The target was a putative 3-methyladenine DNA glycosylase from the TACK group, possibly a single domain of it.

Target sequence: MERLLSKRFFERDPAVVAEELLGKVIIRNLEGSILKGMIVETEAYYGAEDPASRARRGKLPHNRLMWEDPGTVFVYVVHGNNLFNVVTMPRGIPSAVLIRAVRPLEGIDTMMRNRKVKDLRNLANGPGKLCEALGITRDLNGLKVYDPKSPLRIVDSGITGLEVARSHRIGVREDLETPLRFYVRGSEFVCRNTPSRHKSLL

Starting nanobody, numbered sequentially along the chain: EVQLVESGGGLVQAGGSLRLSCVASGIDISKYILAWYRQPPGNERDWVATILRSSTYYADSVKGRFTVSRDNAKNTLYLQMNSLEPEDTATYYCWDLANKIWGQGTLVTVSS

This is the structural model for those sequences.
Amino acid sequence: MERLLSKRFFERDPAVVAEELLGKVIIRNLEGSILKGMIVETEAYYGAEDPASRARRGKLPHNRLMWEDPGTVFVYVVHGNNLFNVVTMPRGIPSAVLIRAVRPLEGIDTMMRNRKVKDLRNLANGPGKLCEALGITRDLNGLKVYDPKSPLRIVDSGITGLEVARSHRIGVREDLETPLRFYVRGSEFVCRNTPSRHKSLL
Amino acid sequence: EVQLVESGGGLVQAGGSLRLSCVASGIDISKYILAWYRQPPGNERDWVATILRSSTYYADSVKGRFTVSRDNAKNTLYLQMNSLEPEDTATYYCWDLANKIWGQGTLVTVSS
Repeated sequence: MERLLSKRFFERDPAVVAEELLGKVIIRNLEGSILKGMIVETEAYYGAEDPASRARRGKLPHNRLMWEDPGTVFVYVVHGNNLFNVVTMPRGIPSAVLIRAVRPLEGIDTMMRNRKVKDLRNLANGPGKLCEALGITRDLNGLKVYDPKSPLRIVDSGITGLEVARSHRIGVREDLETPLRFYVRGSEFVCRNTPSRHKSLL
Repeated sequence: EVQLVESGGGLVQAGGSLRLSCVASGIDISKYILAWYRQPPGNERDWVATILRSSTYYADSVKGRFTVSRDNAKNTLYLQMNSLEPEDTATYYCWDLANKIWGQGTLVTVSS
């Protein structure tokens, strides 16, 4: 019952995509091992007028993928951690959704080996952690998450009934008035111990 | 209390134009991300356009035909709709992402 999300799903406002990605499932084919995690936390990023965006200073070699087709994998590294983003909006408009946490669903033994931890709730409850657990690195840059042949895909598996909460983004120096972090309310799999200045909108 | 009030809808022939307005109260629209959505009869709401300060973003189905803008002095968001097609028939809503507030909507009917 897994259905690939289409290019058109990602060809929309990053805030809409970020919220609607909650409950969708990442499928990672890592050297023949199938790993799956349900997205439980995301953040939306715009371009030049978003002070927290990697695109805020314009197109540069390290952020140029943000201008690519919607659904493009864009991974960058901060302090040794890979951060997995999916490009949104039509080609030529810089924007993306950062995947910040997933609930592990399948391939958990492999994730535990990748992370060298045994606690299910600590496998992928942070943007760097999920990339380590799922083996997501910059080598995947430029792939499309809607391509059925891609080793990194995002699907709709029919999960419904999730309560969405919103807050301001985590770990940014300067943020917009609009809260652009989305997460599954009450999930024990959302990122923990992050600095927070959020207000829930609910 | 935050309120958004849309106006400017009506009946127009294909190829025609309309300008929708969304007057905001209780917020300073210059500081917030605002959007237009539309709900065709019997369907879910679809994203149309977003404005962040001076940057504008459009769904491919309306790009080149619709223009979103705002007048900060009047605290008003606009949607200029040109080259209208019957498929544009919908109730149009403005949306404040931060407060999760919808307006009441304004109906646009495009006849062939």

All structures and outcomes described here were predicted by computation, and none rests on a binding measurement.

## Design 1: p.Arg53Lys

The replacement p.Arg53Lys, in CDR2, pushed predicted binding upward. Arginine had rested against target Glu49 and donated a hydrogen bond to its backbone. Lysine kept the contact and the positive charge, which suits an acidic neighbour, but lost the hydrogen bond. The contacts therefore did not explain the gain. This became the working design.

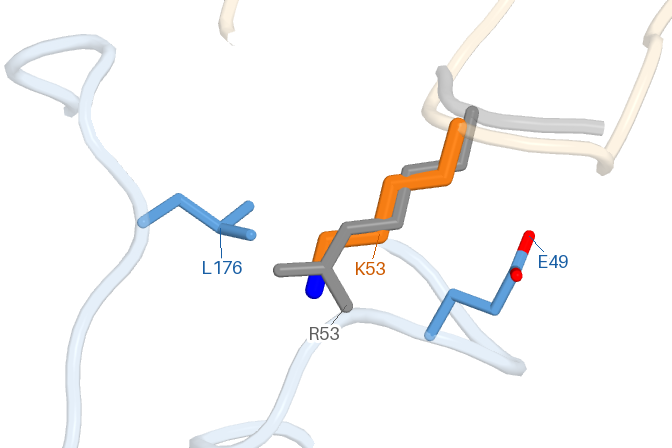
The p.Arg53Lys replacement near target Glu49 and Leu176, with the old side chain in gray, the new one in orange and target residues in blue. Throughout, dashed lines are the polar contacts of just the one model drawn; the discussion ignores those that don't recur across predictions.

## Design 2: p.Tyr57Ala

The binder bearing p.Tyr57Ala in CDR2 was predicted to engage the target far less tightly than the working design. The tyrosine ring had lain against target Met89 and Ile93, whereas alanine reached only Ile93. Binder Leu52 gained a contact with target Asp50, but binder Trp47 lost target Arg12 and Asp13, and the side chain of binder Ser55 lost its hydrogen bond to target Glu49. Removing the ring apparently unsettled its surroundings too, and tyrosine was retained.

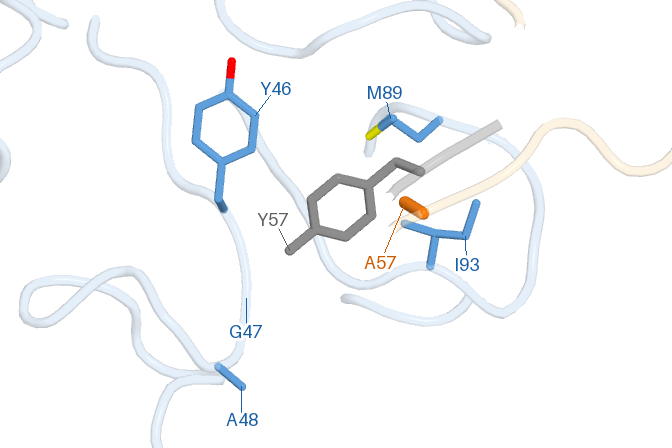
The p.Tyr57Ala replacement with target Tyr46, Gly47, Ala48, Met89 and Ile93.

## Design 3: p.Ser55Phe

Computational assessment placed p.Ser55Phe, also in CDR2, far below the working design. Serine had hydrogen-bonded to target Glu49 through both its backbone and its hydroxyl group. Phenylalanine preserved the backbone bond but could only lay its ring against the glutamate. A bulky nonpolar group was probably a poor substitute for a hydrogen-bond donor beside a carboxylate, and serine stayed.

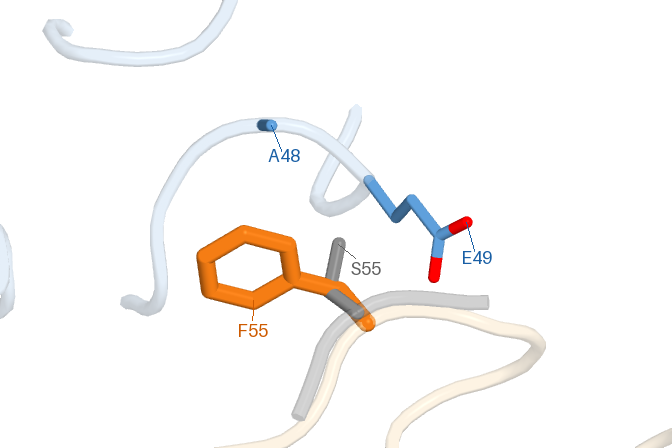
The p.Ser55Phe replacement beside target Ala48 and Glu49.

## Design 4: p.Leu97Glu

In CDR3, p.Leu97Glu raised predicted binding. Like leucine, glutamate touched target Ala15 and Thr178 and formed a backbone hydrogen bond to target Arg166. The only new feature was a nearby like charge, target Glu19, which would ordinarily be unfavourable. Attraction to the positive Arg166 may have outweighed this, although no salt bridge was seen. Glu97 joined Lys53 in the working design.

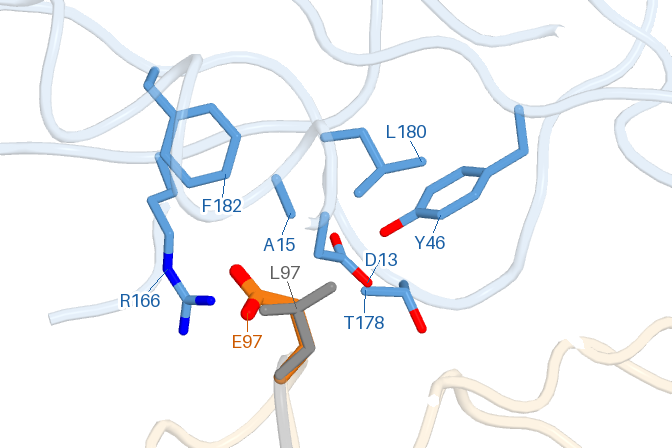
The p.Leu97Glu replacement among target residues including Ala15, Arg166 and Thr178.

## Design 5: p.Tyr57Asn

With p.Tyr57Asn, the binder was expected to hold the target far more weakly than the working design did. By this stage, binder Tyr57 contacted target Tyr46 as well as Met89 and Ile93. The asparagine variant could not be placed reliably on the target, so its contacts were unknown. A short polar amide seemed ill suited to covering this largely hydrophobic patch, and the replacement was discarded.

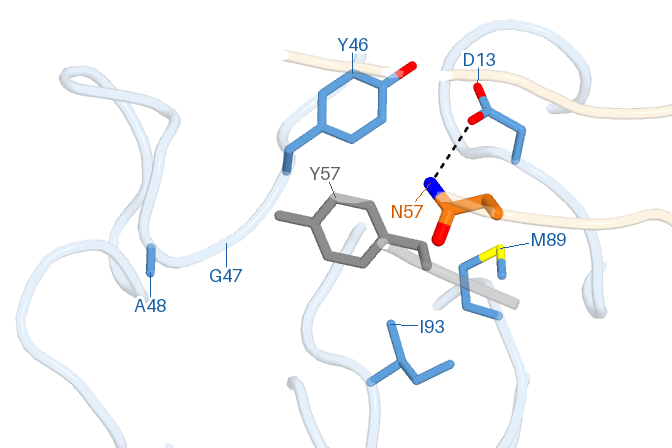
The p.Tyr57Asn replacement with target residues including Tyr46, Met89 and Ile93.

## Design 6: p.Ser54Pro

Modelling ranked the CDR2 replacement p.Ser54Pro far beneath the working design. Binder Ser54, like its neighbour Ser55, had made backbone and side-chain hydrogen bonds to target Glu49. No dependable complex emerged for the variant. Proline has neither a hydroxyl nor a backbone NH, and it restricts loop geometry, any of which could have disrupted the grip on Glu49. Serine was kept.

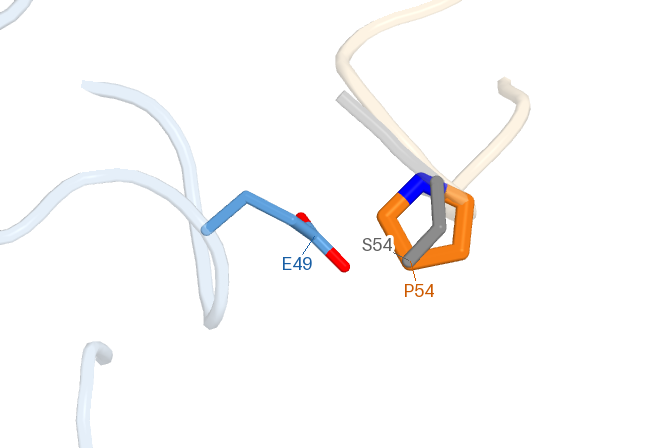
The p.Ser54Pro replacement next to target Glu49.

## Design 7: p.Ile33Tyr

The CDR1 replacement p.Ile33Tyr drove predicted binding sharply downward. Isoleucine had nestled among target Tyr46, Thr178 and Leu180, with a backbone hydrogen bond to Thr178. The position of the tyrosine variant on the target was uncertain. Its large ring may not have fitted a site that suited a compact, branched side chain, and the working design was unchanged.

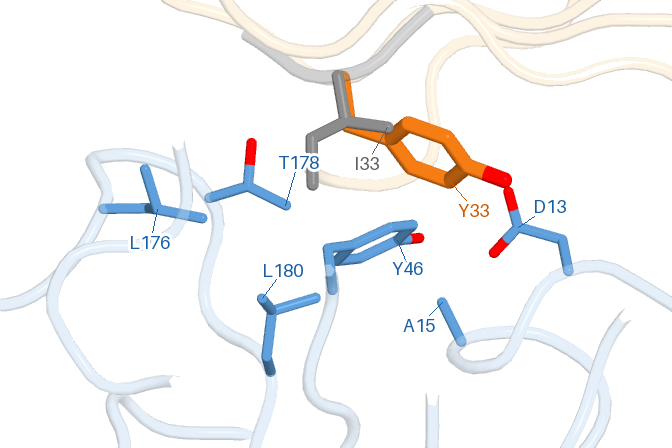
The p.Ile33Tyr variant laid onto the earlier design's pose, with target residues including Tyr46, Thr178 and Leu180.

## Design 8: p.Thr50Asn

The binder carrying p.Thr50Asn in CDR2 was predicted to bind much less tightly than the working design. Threonine had sat against target Asp13 and hydrogen-bonded to it. Asparagine can also donate hydrogen bonds, yet the variant yielded no trustworthy binding arrangement. This suggested that the shape and reach of the donor mattered as well as its polarity. Threonine remained.

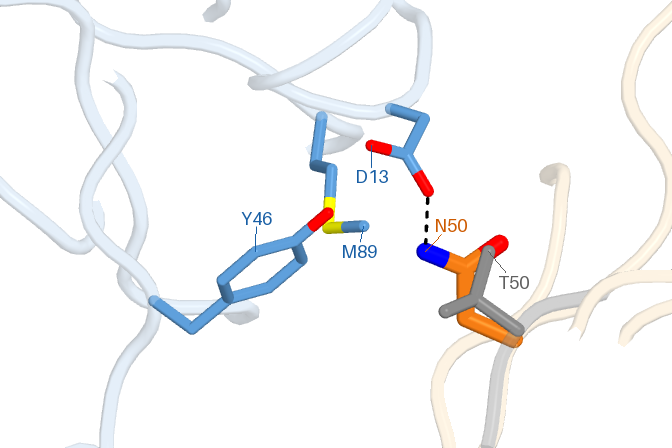
The p.Thr50Asn replacement with target Asp13, Tyr46 and Met89.

## Design 9: p.Glu97Met

Evaluation of the modelled complex put p.Glu97Met below the working design. Methionine retained the contacts with target Ala15 and Thr178 and the backbone bond to target Arg166. Two like-charge pairings disappeared, one between binder position 97 and target Glu19, the other between binder Lys100 and target Arg166. That apparent relief left the decline unexplained by contacts, although glutamate may have been offsetting the local positive charge. Glu97 was retained.

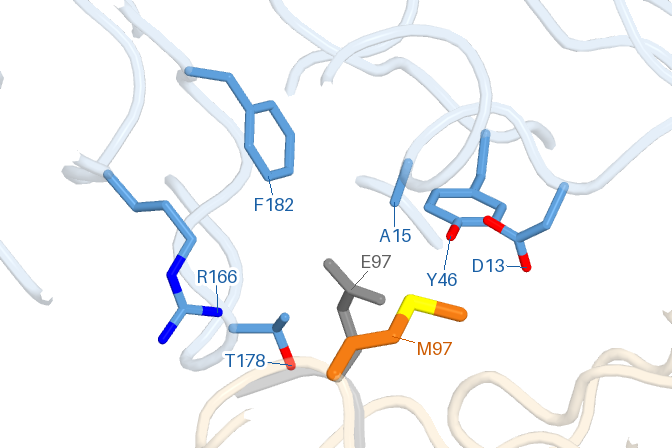
The p.Glu97Met replacement among target residues including Ala15, Arg166 and Thr178.

## Design 10: p.Ile33Asn

Predicted binding fell steeply with p.Ile33Asn. Isoleucine had offered a hydrocarbon surface to target Tyr46, Thr178 and Leu180, while the asparagine variant could not be docked with any certainty. Asparagine is fairly close to isoleucine in size, so excess bulk was an unlikely cause. Placing an amide in mostly nonpolar surroundings was a more plausible one. The replacement was dropped.

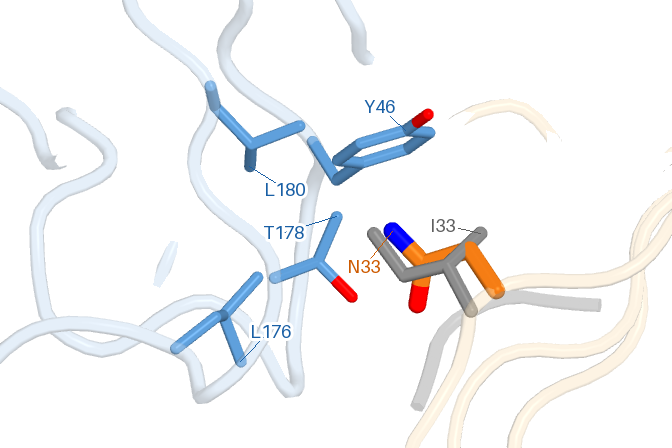
The p.Ile33Asn replacement with target Tyr46, Leu176, Thr178 and Leu180.

## Design 11: p.Tyr57Thr

The binder containing p.Tyr57Thr was expected to associate far more weakly than the working design, and its orientation on the target was unresolved. Threonine has a hydroxyl, as tyrosine does, but lacks the ring that had spanned target Tyr46, Met89 and Ile93. Together with the alanine and asparagine results, this pointed to a need for a large side chain with a broad packing surface. Tyr57 stayed.

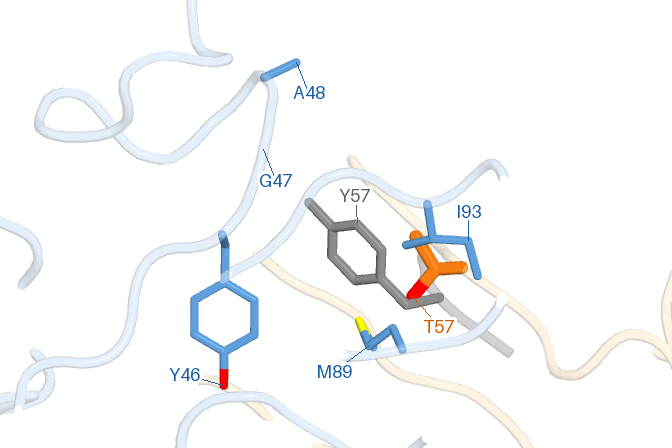
The p.Tyr57Thr replacement with target Tyr46, Gly47, Ala48, Met89 and Ile93.

## Design 12: p.Thr50Arg

The prediction for p.Thr50Arg lay far below that for the working design. Arginine exchanged threonine's hydrogen bond to target Asp13 for a salt bridge and reached target Tyr46, while binder Ser55 gained packing against target Glu49. However, binder Tyr32 lost target Glu177, binder Tyr37 lost target Val16, and the backbone bond from binder Ile33 to target Thr178 broke. Accommodating the long side chain probably shifted the interface at a cost the salt bridge could not repay. Threonine was kept.

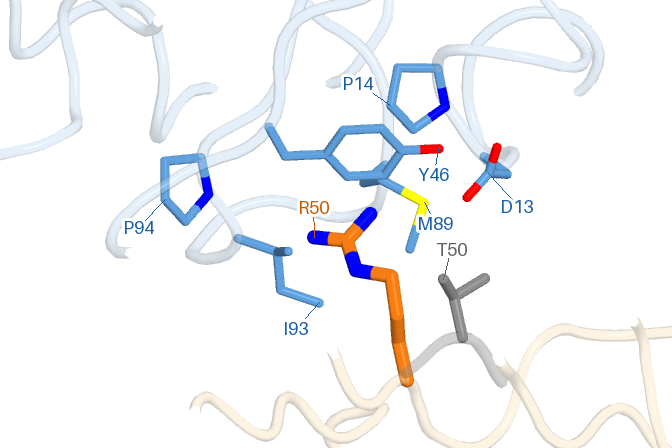
The p.Thr50Arg replacement among target residues including Asp13, Tyr46 and Met89.

## Design 13: p.Glu97Phe

The replacement p.Glu97Phe moved predicted binding downward. Phenylalanine kept target Ala15 and the backbone bond to target Arg166, but gave up target Thr178 in favour of Asp13 and Val16. The same two like-charge pairings vanished as with methionine. Leucine, methionine and phenylalanine had now all fared worse than glutamate, suggesting that charge or polarity counted for more here than hydrophobic surface. The working design kept Glu97.

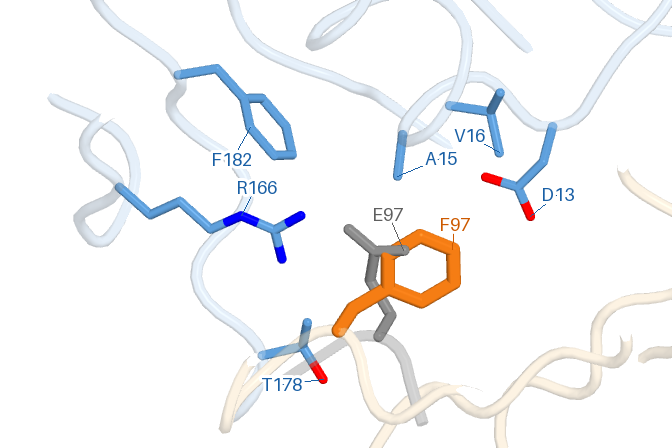
The p.Glu97Phe replacement with target residues including Asp13, Ala15, Val16, Arg166 and Thr178.

## Design 14: p.Ile33Met

A binder with p.Ile33Met was predicted to engage the target much more loosely than the working design. Methionine is hydrophobic, but no reliable model showed it taking over isoleucine's contacts with target Tyr46, Thr178 and Leu180. Since tyrosine and asparagine had also fared poorly, the site appeared to depend on isoleucine's branched shape as well as its nonpolar character. Isoleucine was retained.

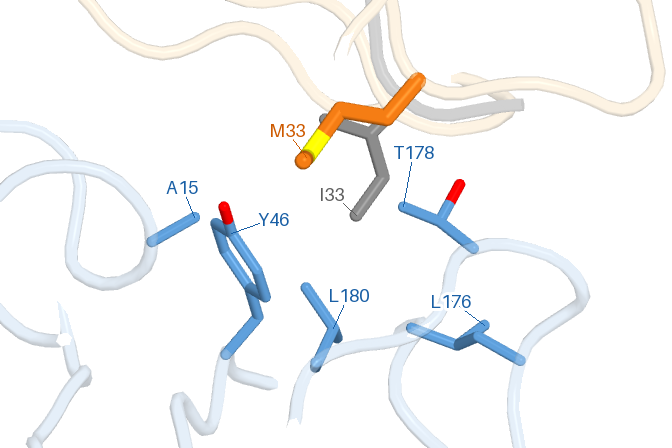
The p.Ile33Met replacement with target Ala15, Tyr46, Leu176, Thr178 and Leu180.

## Design 15: p.Lys53Arg

Computation placed the reversion p.Lys53Arg below the working design. Both side chains lay against target Glu49, and arginine did not recover the hydrogen bond it had made in the starting complex. The result agreed with design 1, now in the presence of binder Glu97, although the contacts again offered no reason for the preference. Lysine stayed.

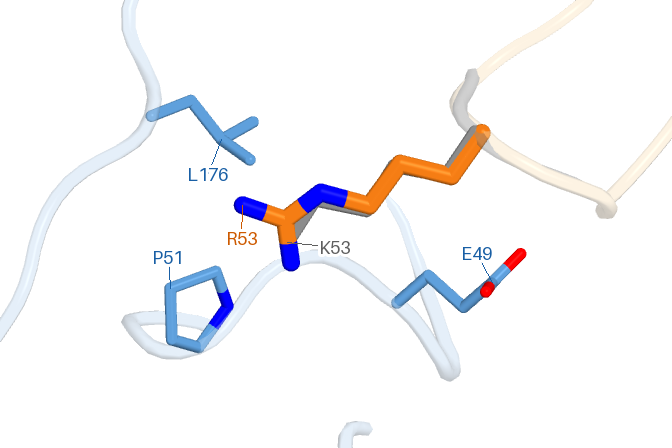
The p.Lys53Arg replacement near target Glu49, Pro51 and Leu176.

## Design 16: p.Tyr58Asn

The CDR2 replacement p.Tyr58Asn left predicted binding essentially where it was. Both tyrosine and asparagine only grazed target Pro90 and Ile93. The same exchange had been very costly one position earlier, so the value of an aromatic ring seemed to depend on how closely it met the target. With no clear gain, the replacement was not carried forward.

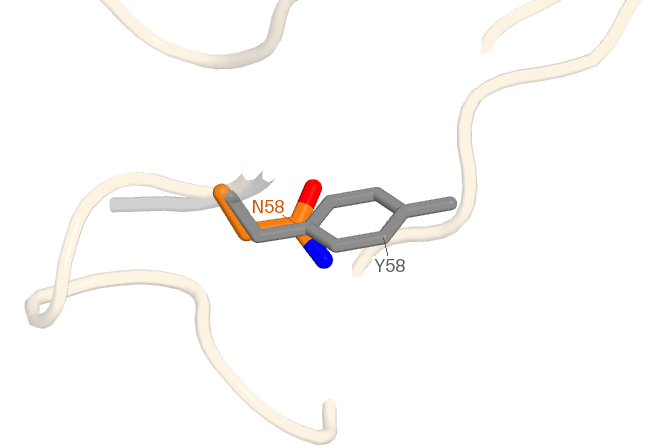
The p.Tyr58Asn replacement, with no target residue close enough to be drawn.

## Design 17: p.Asn99His

The binder bearing p.Asn99His in CDR3 was predicted to engage the target more tightly than the working design. Asparagine and histidine each made only marginal contact with target Arg166, so no new direct interaction accounted for the improvement. An indirect effect on the loop was possible but unproven. His99 entered the working design.

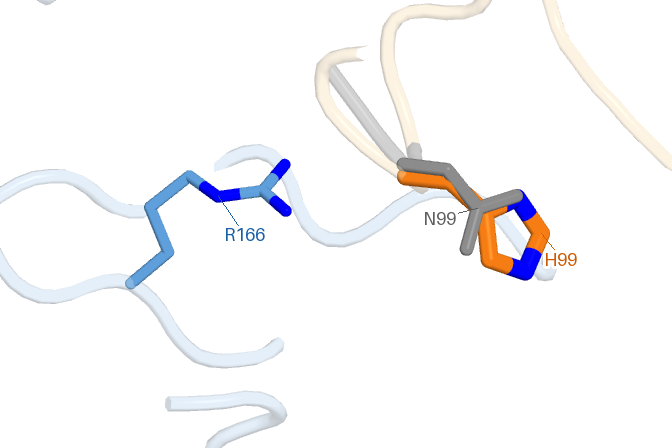
The p.Asn99His replacement near target Arg166.

## The final design

The best design overall was p.Arg53Lys/p.Leu97Glu/p.Asn99His. It was predicted to bind far better than the starting nanobody, and its interface was modelled with confidence.

Final sequence: EVQLVESGGGLVQAGGSLRLSCVASGIDISKYILAWYRQPPGNERDWVATILKSSTYYADSVKGRFTVSRDNAKNTLYLQMNSLEPEDTATYYCWDEAHKIWGQGTLVTVSS

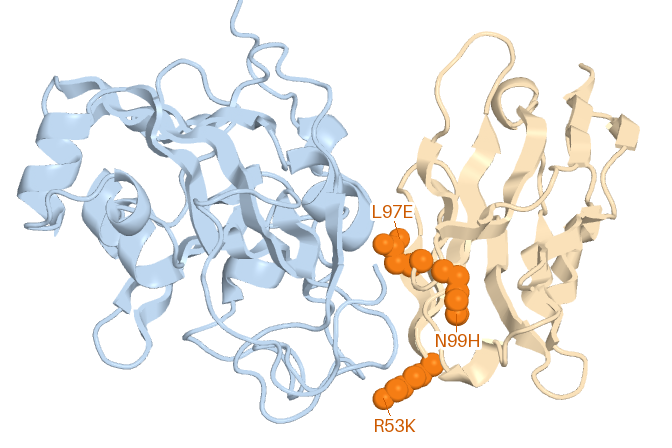
The whole final complex, with the target in pale blue, the binder in pale orange and the side chains that differ from the start as orange spheres.

## What the predictions favoured

The predictions favoured a closely fitted core. Binder position 33 called for branched, nonpolar isoleucine against target Tyr46, Thr178 and Leu180. Position 57 called for the broad ring of tyrosine across target Tyr46, Met89 and Ile93, and in the final model this residue also hydrogen-bonded to the backbone of target Ala48. The target's acidic loop residues were best met by small hydroxyl-bearing side chains: binder Thr50 at Asp13, and binder Ser54 and Ser55 at Glu49.

The predicted gains arose outside this core, from lysine at binder position 53, glutamate at 97 and histidine at 99, though the contacts explained none of them fully. Position 58 tolerated the loss of its ring. In the final model, binder Trp47 lay against target Arg12, Asp13, Met89 and Pro90, and binder Lys100 formed a salt bridge with target Glu19, but neither position was varied.

The predictions argued against shrinking binder Tyr57, altering the shape or polarity of Ile33, putting proline at 54 or a bulky ring at 55, and placing a hydrophobic residue at 97. They also disfavoured longer side chains at position 50, even one that gained a salt bridge.